Side-chain changes in a minibinder against a Pseudomonas type III secretion effector

This site on a type III secretion effector protein from Pseudomonas posed a mixed chemical problem. Its helices and loops placed nonpolar side chains beside charged ones and exposed backbone, so a binder had to cover greasy patches without leaving polar groups buried and unpaired.

Target sequence: MSVTIGTASLSKQAAAYVIKNPHETKNAFTVKSTDEAADILKISGSKAIAELKDSLKGYDLKSISTRELATIGSKLYESGLIDETVASRFTSGSMAFDKNGQQTDKDTKFNAIAMFNQMLGDTTELGHSEPANLSQQGFKMAISSLVAANHVANALAYFVNSAQSDLSVKERA

Starting binder, 76 residues: SYEETPEYQKALKSAKIAVKNHVKGRQKALASLGSKELDDLFNEMLEDIENAKTEVKVRLLVILYSFMILPLLQSL

This is the structural model for those sequences.
């Protein structure tokens, strides 16, 4: 079971939020159409969609760094497409901090689709198990922001995958 | 249980040190606002982090407390 995972793997777990299903490709938030993705991101028209796809070139939400997430989150926030709470989830990335509390491992790639889904599930479970310790308003806002972050991340993933399909995939097989 | 192993406890201790120092850094950066309520909230967060039994909870407490801190900052 754990033969391939040793003390070094546990040390990395301590450095960042641990993603249990790092190869997750689909979940309840998976976006399946351009209209759905555009609605989530509050954009309309072929020009706006094309500009967004162009700006996302080179990213992969299933293999992305904290630095890349922060760049995307800041851009969406400055454009008015997401609010401060969603932008904060993106800029926090994998929540990796060194022993001095500084954000670290900013270029390490991880699966943000899996991470946001798991963060939502873990936060929901914490709220059910410890409601007396934290305000219900705080849990409600945290859940709402993580739901929104999941929607946004999956809409972005759709546009990234759609752009790659348009350019490289041929229907031969 | 896995969470009782020495390896896990070492990783948990490391996570607590890193996250608490991050929180203390934010507390220090906001200290000039002079808000006792804000400072008390940061101290409550630090105590909850210290008492957390999993590294997941250590990080999720930062997320949860940010939604208690934000309205207070907006009122200042």
């Amino acid at each position: 079971m754990s033969v391939t995972i040793g003390t070094a793997s546990l040390s990395k777990q301590a450095a960042a939020y641990v993603i249990k299903n790092p190869h997750e490709t689909k979940n309840a938030f998976t976006v399946k159409s351009t209209d759905e993705a555009a609605d989530i991101l509050k954009i309309s028209g072929s020009k706006a969609i094309a500009e967004l796809k162009d700006s996302l070139k080179g990213y992969d939400l299933k293999s992305i760094s904290t630095r890349e997430l922060a760049t995307i989150g800041s851009k969406l926030y400055e454009s008015g497409l997401i609010d401060e709470t969603v932008a904060s989830r993106f800029t926090s990335g994998s929540m990796a901090f060194d022993k001095n509390g500084q954000q670290t491992d900013k270029d390490t790639k991880f699966n943000a689709i899996a991470m946001f889904n798991q963060m939502l599930g873990d936060t929901t479970e914490l709220g059910h198990s410890e409601p007396a310790n934290l305000s219900q308003q705080g849990f409600k806002m945290a859940i709402s922001s993580l739901v929104a972050a999941n929607h946004v991340a999956n809409a972005l993933a759709y546009f990234v995958n759609s752009a790659q399909s348009d350019l490289s995939v041929k229907e031969r097989a | 249980s896995y969470e009782e192993t020495p390896e896990y406890q070492k990783a948990l201790k490391s996570a607590k040190i890193a996250v608490k120092n991050h929180v203390k850094g934010r507390q220090k950066a906001l200290a000039s606002l002079g808000s006792k309520e804000l400072d008390d909230l940061f101290n409550e967060m630090l105590e909850d982090i210290e008492n957390a039994k999993t590294e997941v909870k250590v990080r999720l407490l930062v997320i949860l407390y940010s939604f208690m801190i934000l309205p207070l900052l907006q009122s200042l």

The structures and binding effects described here were estimated by a structure prediction model, and none was measured. Each step mutated the template, meaning the best design up to that point.

Step 1, L60H in binder helix 3, gave a large predicted loss. The leucine had rested against target D122 and L126, whereas the histidine variant could not be placed reliably. A polar ring probably suited this spot less well than an aliphatic chain.

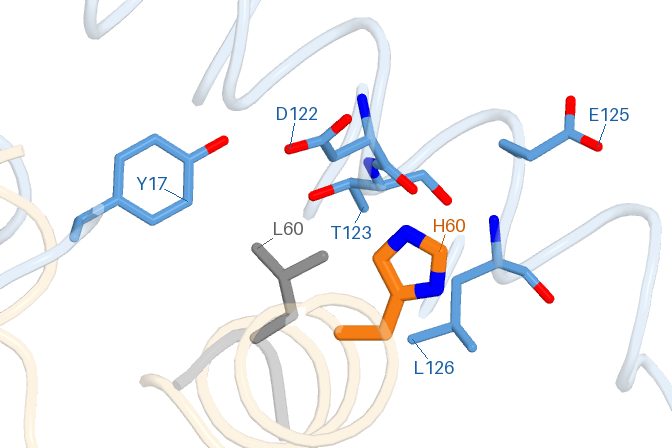
L60H overlaid on the template's pose, with the old side chain gray, the new one orange and target residues, including D122 and L126, blue. Here and below, any dashes link polar atoms that lie close in one sampled model; some don't hold up in repeat predictions, and the text doesn't count them.

In step 2, E55Q in helix 3 sharply decreased predicted affinity. The glutamate had only grazed target Q13 and A16, yet its neutral amide counterpart left the binding mode uncertain. Such faint contacts did not explain the effect.

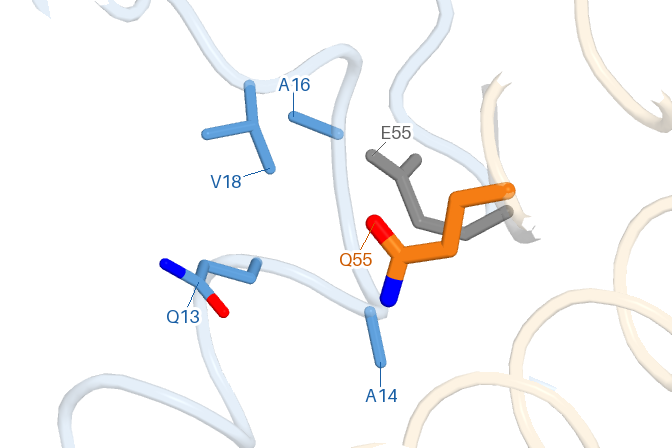
E55Q overlaid on the template's pose, near target Q13 and A16.

Step 3 introduced E7L in helix 1, which the calculation strongly disfavored. Binder E7 had lain against target L10, a seemingly good partner for leucine, but no dependable complex emerged. The cause was unclear.

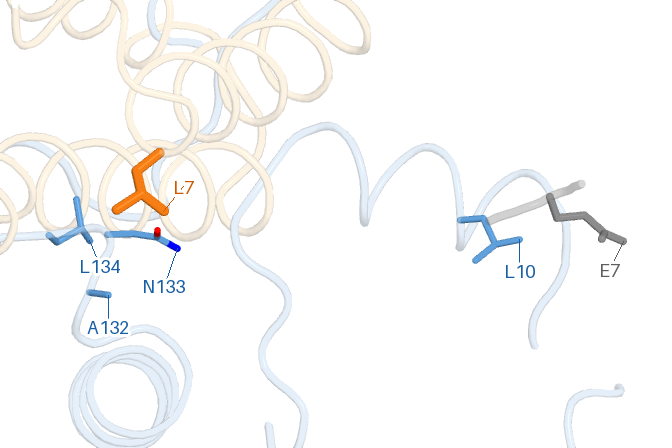
E7L superimposed on the template's pose, beside target L10.

D48P, in step 4, was predicted to be very damaging. Binder D48 sat in helix 2 without a lasting target contact, and the variant had no well-defined placement. Proline lacks the backbone NH that a helix needs, so it may have disturbed the binder's own fold.

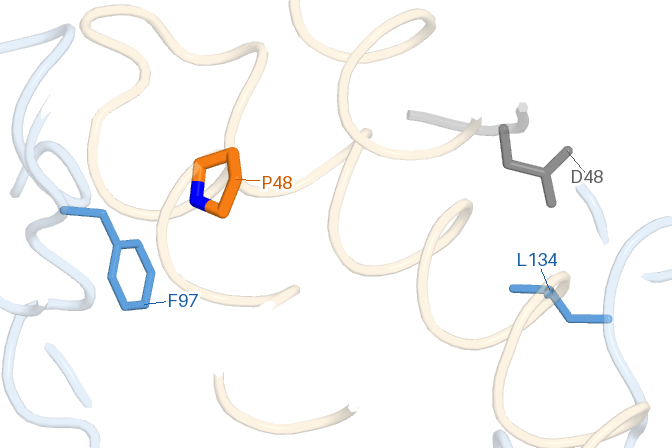
D48P overlaid on the template's pose, with target F97 and L134.

With E55A in step 5, the binder was much less likely to bind, by the model. Alanine removed the charge and most of the chain that had brushed target Q13 and A16, and the pose became unreliable. Like glutamine, it apparently offered nothing to replace the glutamate's contribution.

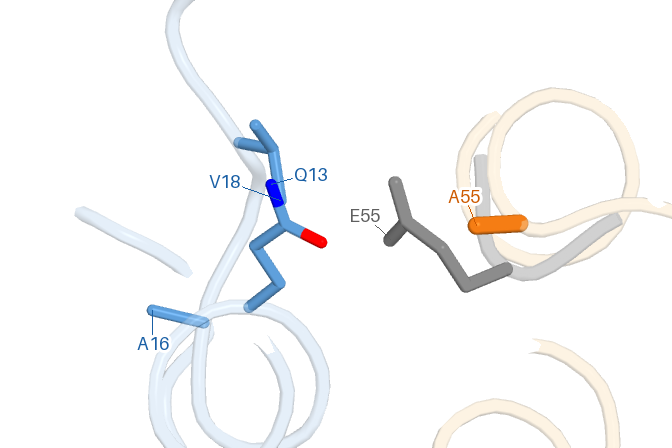
E55A set on the template's pose, near target Q13, A16 and V18.

Step 6 combined V56E+F67K in helix 3, and predicted affinity fell steeply. Binder V56 had touched target D122, while F67 had covered target T85, M141, A142 and S145. The variant yielded no trustworthy complex. Repulsion between acids and loss of the aromatic cover were both plausible causes, but they could not be separated.

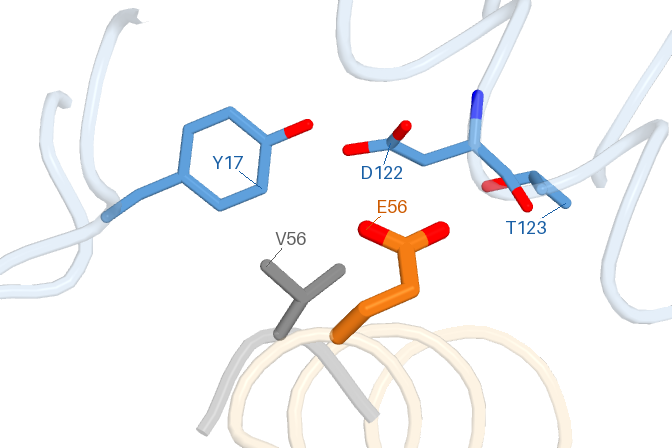
V56E overlaid on the template's pose, with target Y17, D122 and T123.

Step 7, S14E+P71H, brought a predicted gain. Neither original residue had held a target contact. Now E14 in helix 1 just reached target K12, and H71 in helix 3 lay against target M141. Binder I63, M68 and L70 also picked up target L146, G138 and T85, respectively. Removing proline may have let helix 3 settle more closely, though neither mutation was made alone. This variant became the template.

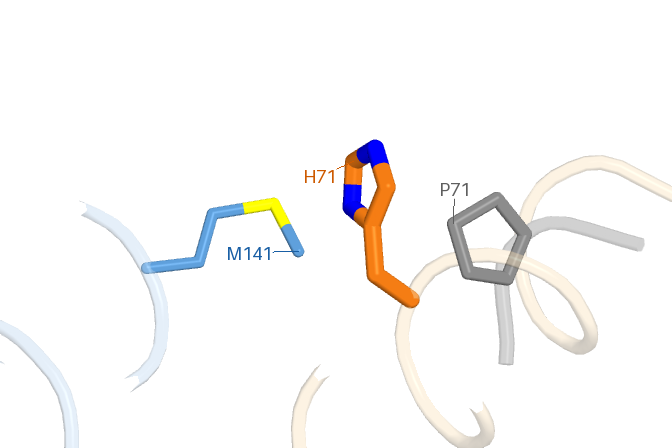
P71H beside target M141.

In step 8, L64R in helix 3 was disfavored by the calculation. Arginine leaned on target L134 just as leucine had, so the penalty may have come from putting a charge in largely nonpolar surroundings.

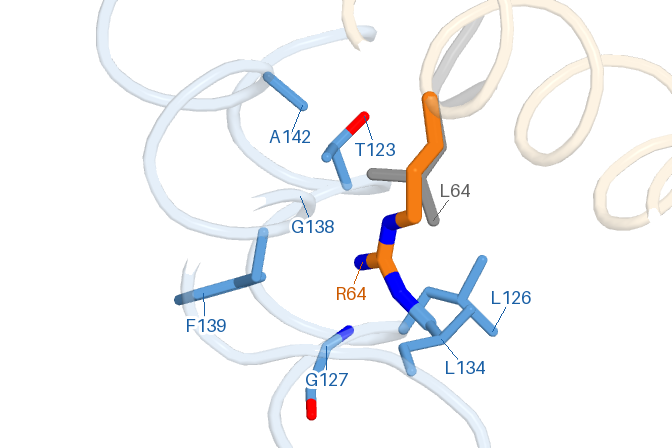
L64R among target L126, L134, F139 and A142.

Predicted affinity decreased with R59Y+I63K, the helix 3 pair of step 9. Binder R59 had hydrogen-bonded to the backbone of target A15 and M95. Tyrosine bonded to the backbone of target A16 instead and no longer reached M95. At binder position 63, lysine kept target R89 and M95 and hydrogen-bonded to S88 and S92, but gave up M119 and L146. The new polar contacts apparently did not repay what was lost, although either mutation could have been responsible.

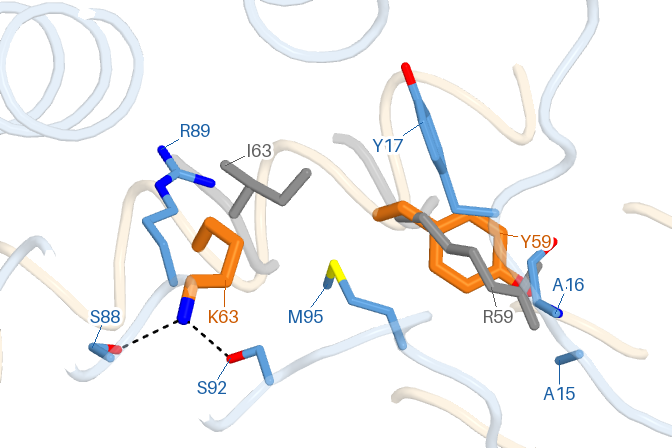
R59Y+I63K with target A15, A16, Y17, S88, R89, S92 and M95.

L64I, in step 10, was predicted to be advantageous. Where leucine had met only target L134, isoleucine also reached T123 and A142, and binder Q74 gained a hydrogen bond to target E84. Branching closer to the backbone seemed to fit the same nonpolar volume more snugly. The mutation was carried forward.

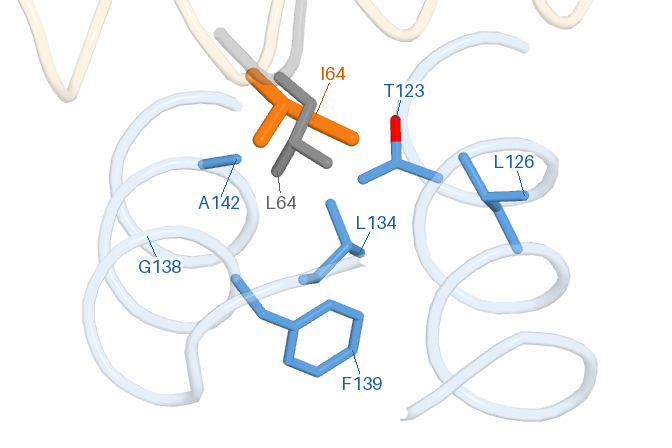
L64I among target T123, L134 and A142.

Step 11 made I63D, a large predicted loss. Aspartate formed a salt bridge with target R89 but abandoned the isoleucine's contacts with target M95, M119 and L146, and several neighboring contacts shifted. An ion pair was apparently poor compensation for uncovering this hydrophobic cluster.

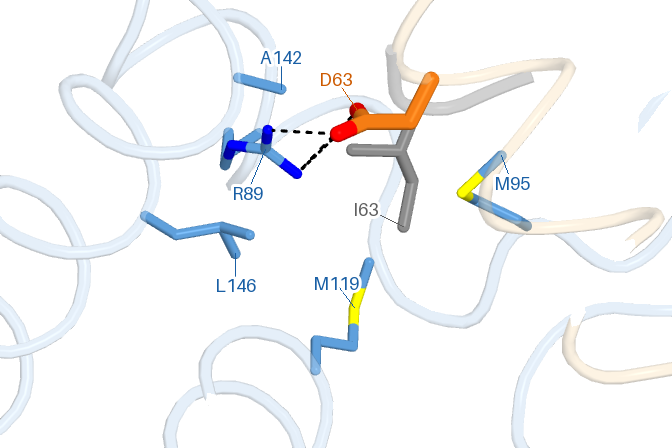
I63D with target R89, M95, M119 and L146.

In step 12, L60F left the design far less likely to bind, by the model. Leucine had contacted target D122, T123 and L126, while the ring lost D122 and extended to G127 and L134. Binder I64 also parted from target T123 and A142, which suggested crowding. Together with the histidine result, this pointed to a space ill suited to rings.

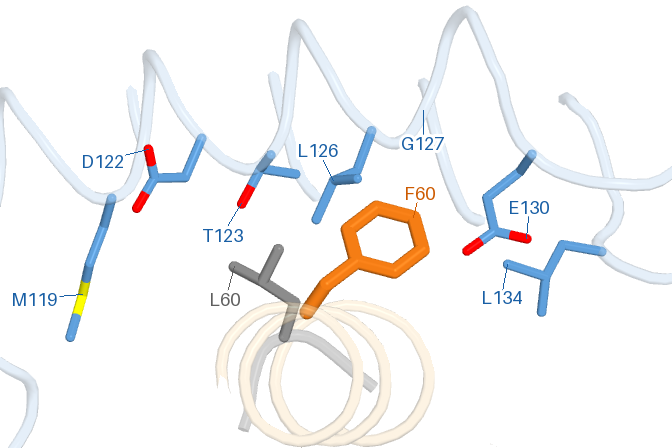
L60F among target D122, T123, L126, G127 and L134.

Step 13, R26Y+I64L, was strongly disfavored by the calculation. Position 26 in helix 1 had no consistent target partner with either residue. The restored leucine merely skimmed target G138, F139 and A142, where isoleucine had sat firmly on T123, L134 and A142. That agreed with step 10, but a contribution from R26Y could not be excluded.

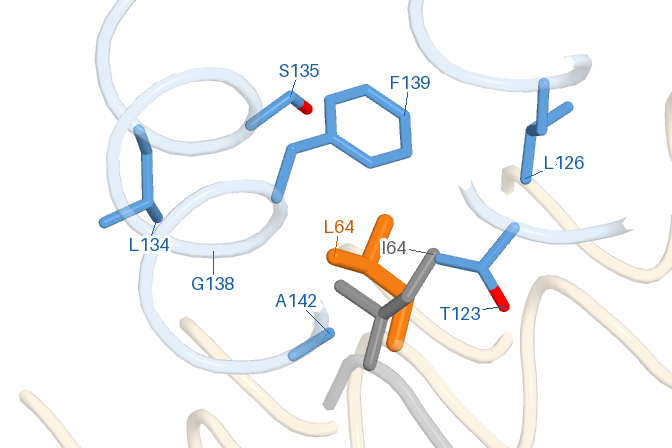
I64L with target T123, L134, G138, F139 and A142.

E4N, in step 14, was predicted to be tolerated, with essentially no change. Neither side chain at this binder loop position engaged the target. The bond from binder Q74 to target E84 disappeared, which suggested that it mattered little. The template kept E4.

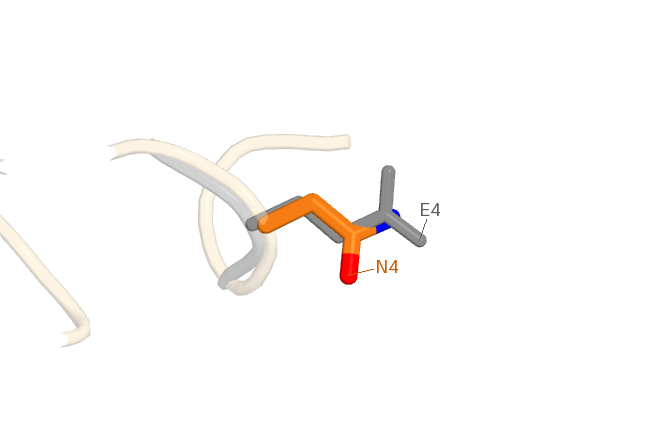
E4N, with no target residue near enough to be drawn.

Step 15 placed E14L in helix 1, and predicted affinity decreased greatly. In this template the glutamate had no persistent target contact. Leucine lightly touched target A14, as binder A15 also came to rest on that residue. These contacts did not account for the loss, though an exposed position might prefer a polar side chain.

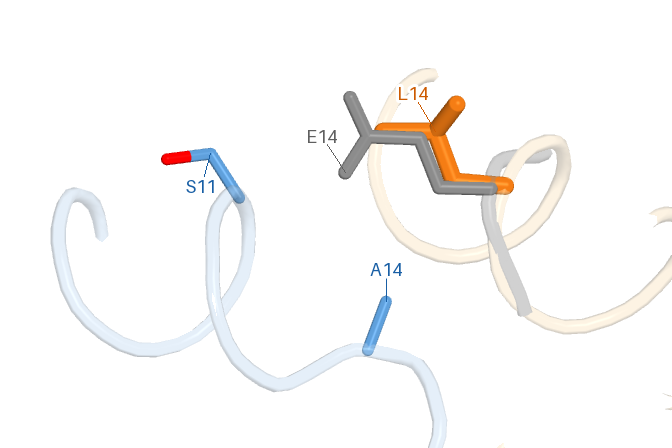
E14L near target S11 and A14.

With A11Y in helix 1, step 16 left predicted affinity about level. Alanine had scarcely reached target A14, whereas tyrosine lay on target L10, and binder K57 gained contact with target E130. The extra contact brought no evident benefit, and the mutation was not retained.

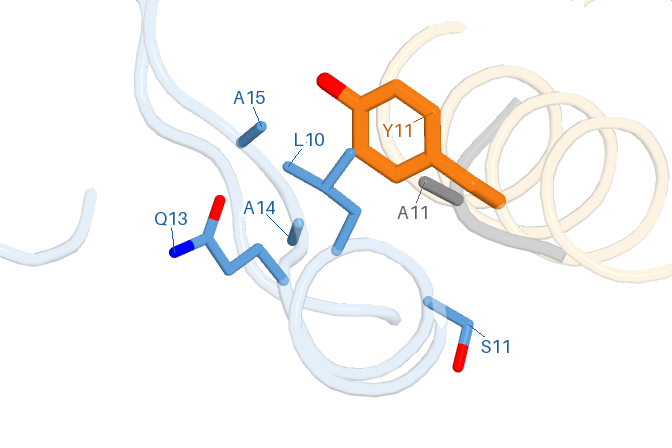
A11Y near target L10 and A14.

In step 17, E55M was favored by the calculation. Glutamate had rested on target Q13, and methionine spanned both Q13 and A14. Binder A11 and A15 settled onto target L10 and A14, and binder S66 hydrogen-bonded to target R89, while the Q74 bond was lost. A charge was thus dispensable here. A long nonpolar chain may have supplied packing that glutamine and alanine could not, although those were tried on an earlier template. E55M joined the template.

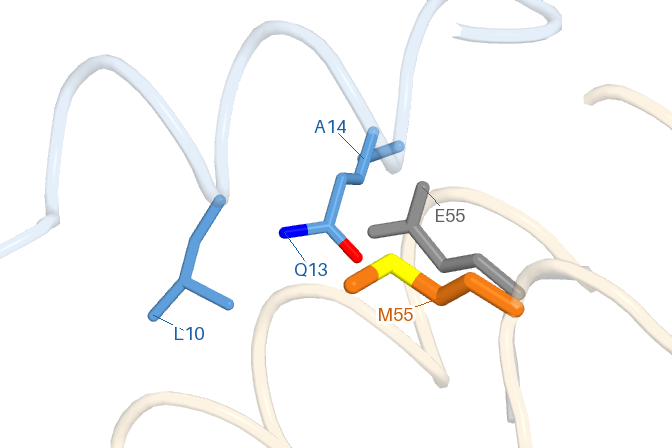
E55M beside target L10, Q13 and A14.

Step 18, N21L in helix 1, was predicted to be severely damaging. Asparagine had hydrogen-bonded to the backbone of target K99 and touched N100. A leucine side chain cannot make that bond, which may be why the model found no convincing arrangement for the variant.

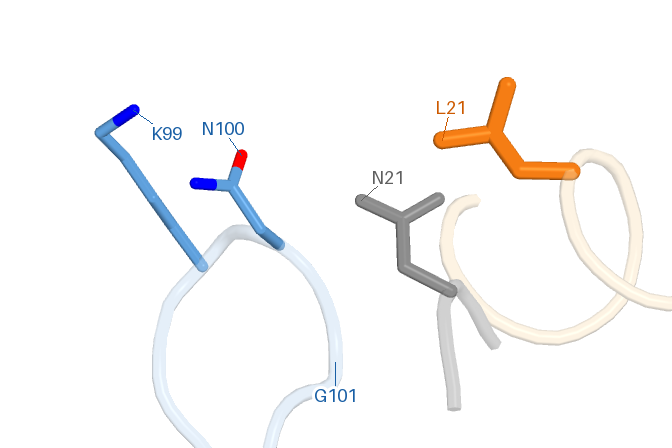
N21L overlaid on the template's pose, beside target K99, N100 and G101.

The best design overall carried S14E+E55M+L64I+P71H and was, by the model, far more likely to bind than the starting binder.

Its sequence: SYEETPEYQKALKEAKIAVKNHVKGRQKALASLGSKELDDLFNEMLEDIENAKTMVKVRLLVIIYSFMILHLLQSL

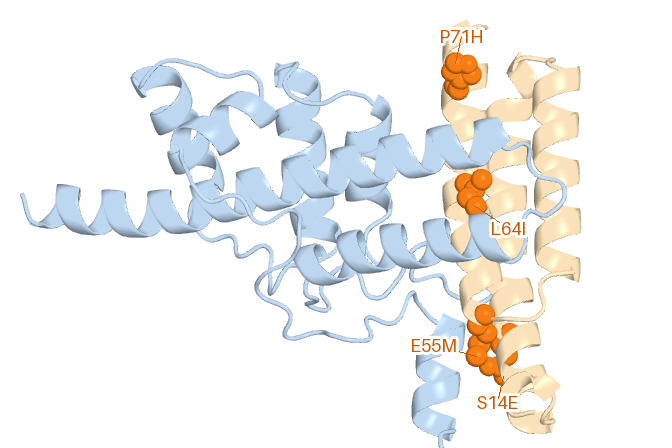
The whole final complex, with the target pale blue, the binder pale orange and side chains that differ from the start as orange spheres.

Taken together, the predictions favored an interface carried by a mostly nonpolar face of binder helix 3. They preferred leucine at 60 against target D122 and L126, isoleucine at 63 against target M95, M119 and L146, and isoleucine at 64 among target T123, L134, F139 and A142. Methionine suited position 55, beside target Q13 and A14. Binder F67 and H71 both laid rings against target M141, though each was tested only in a double mutation.

Around this core, the favored design paired the target's backbone with polar side chains: binder N21 with target K99, the unvaried H22 with target G101, and R59, changed only alongside I63, with target Q13, A14, A15 and M95. The predictions also favored keeping binder E7 and E14 over leucine. They argued against charges at 63 and 64, rings at 60, proline within helix 2, and trading a hydrogen bond to the target's backbone for nonpolar bulk.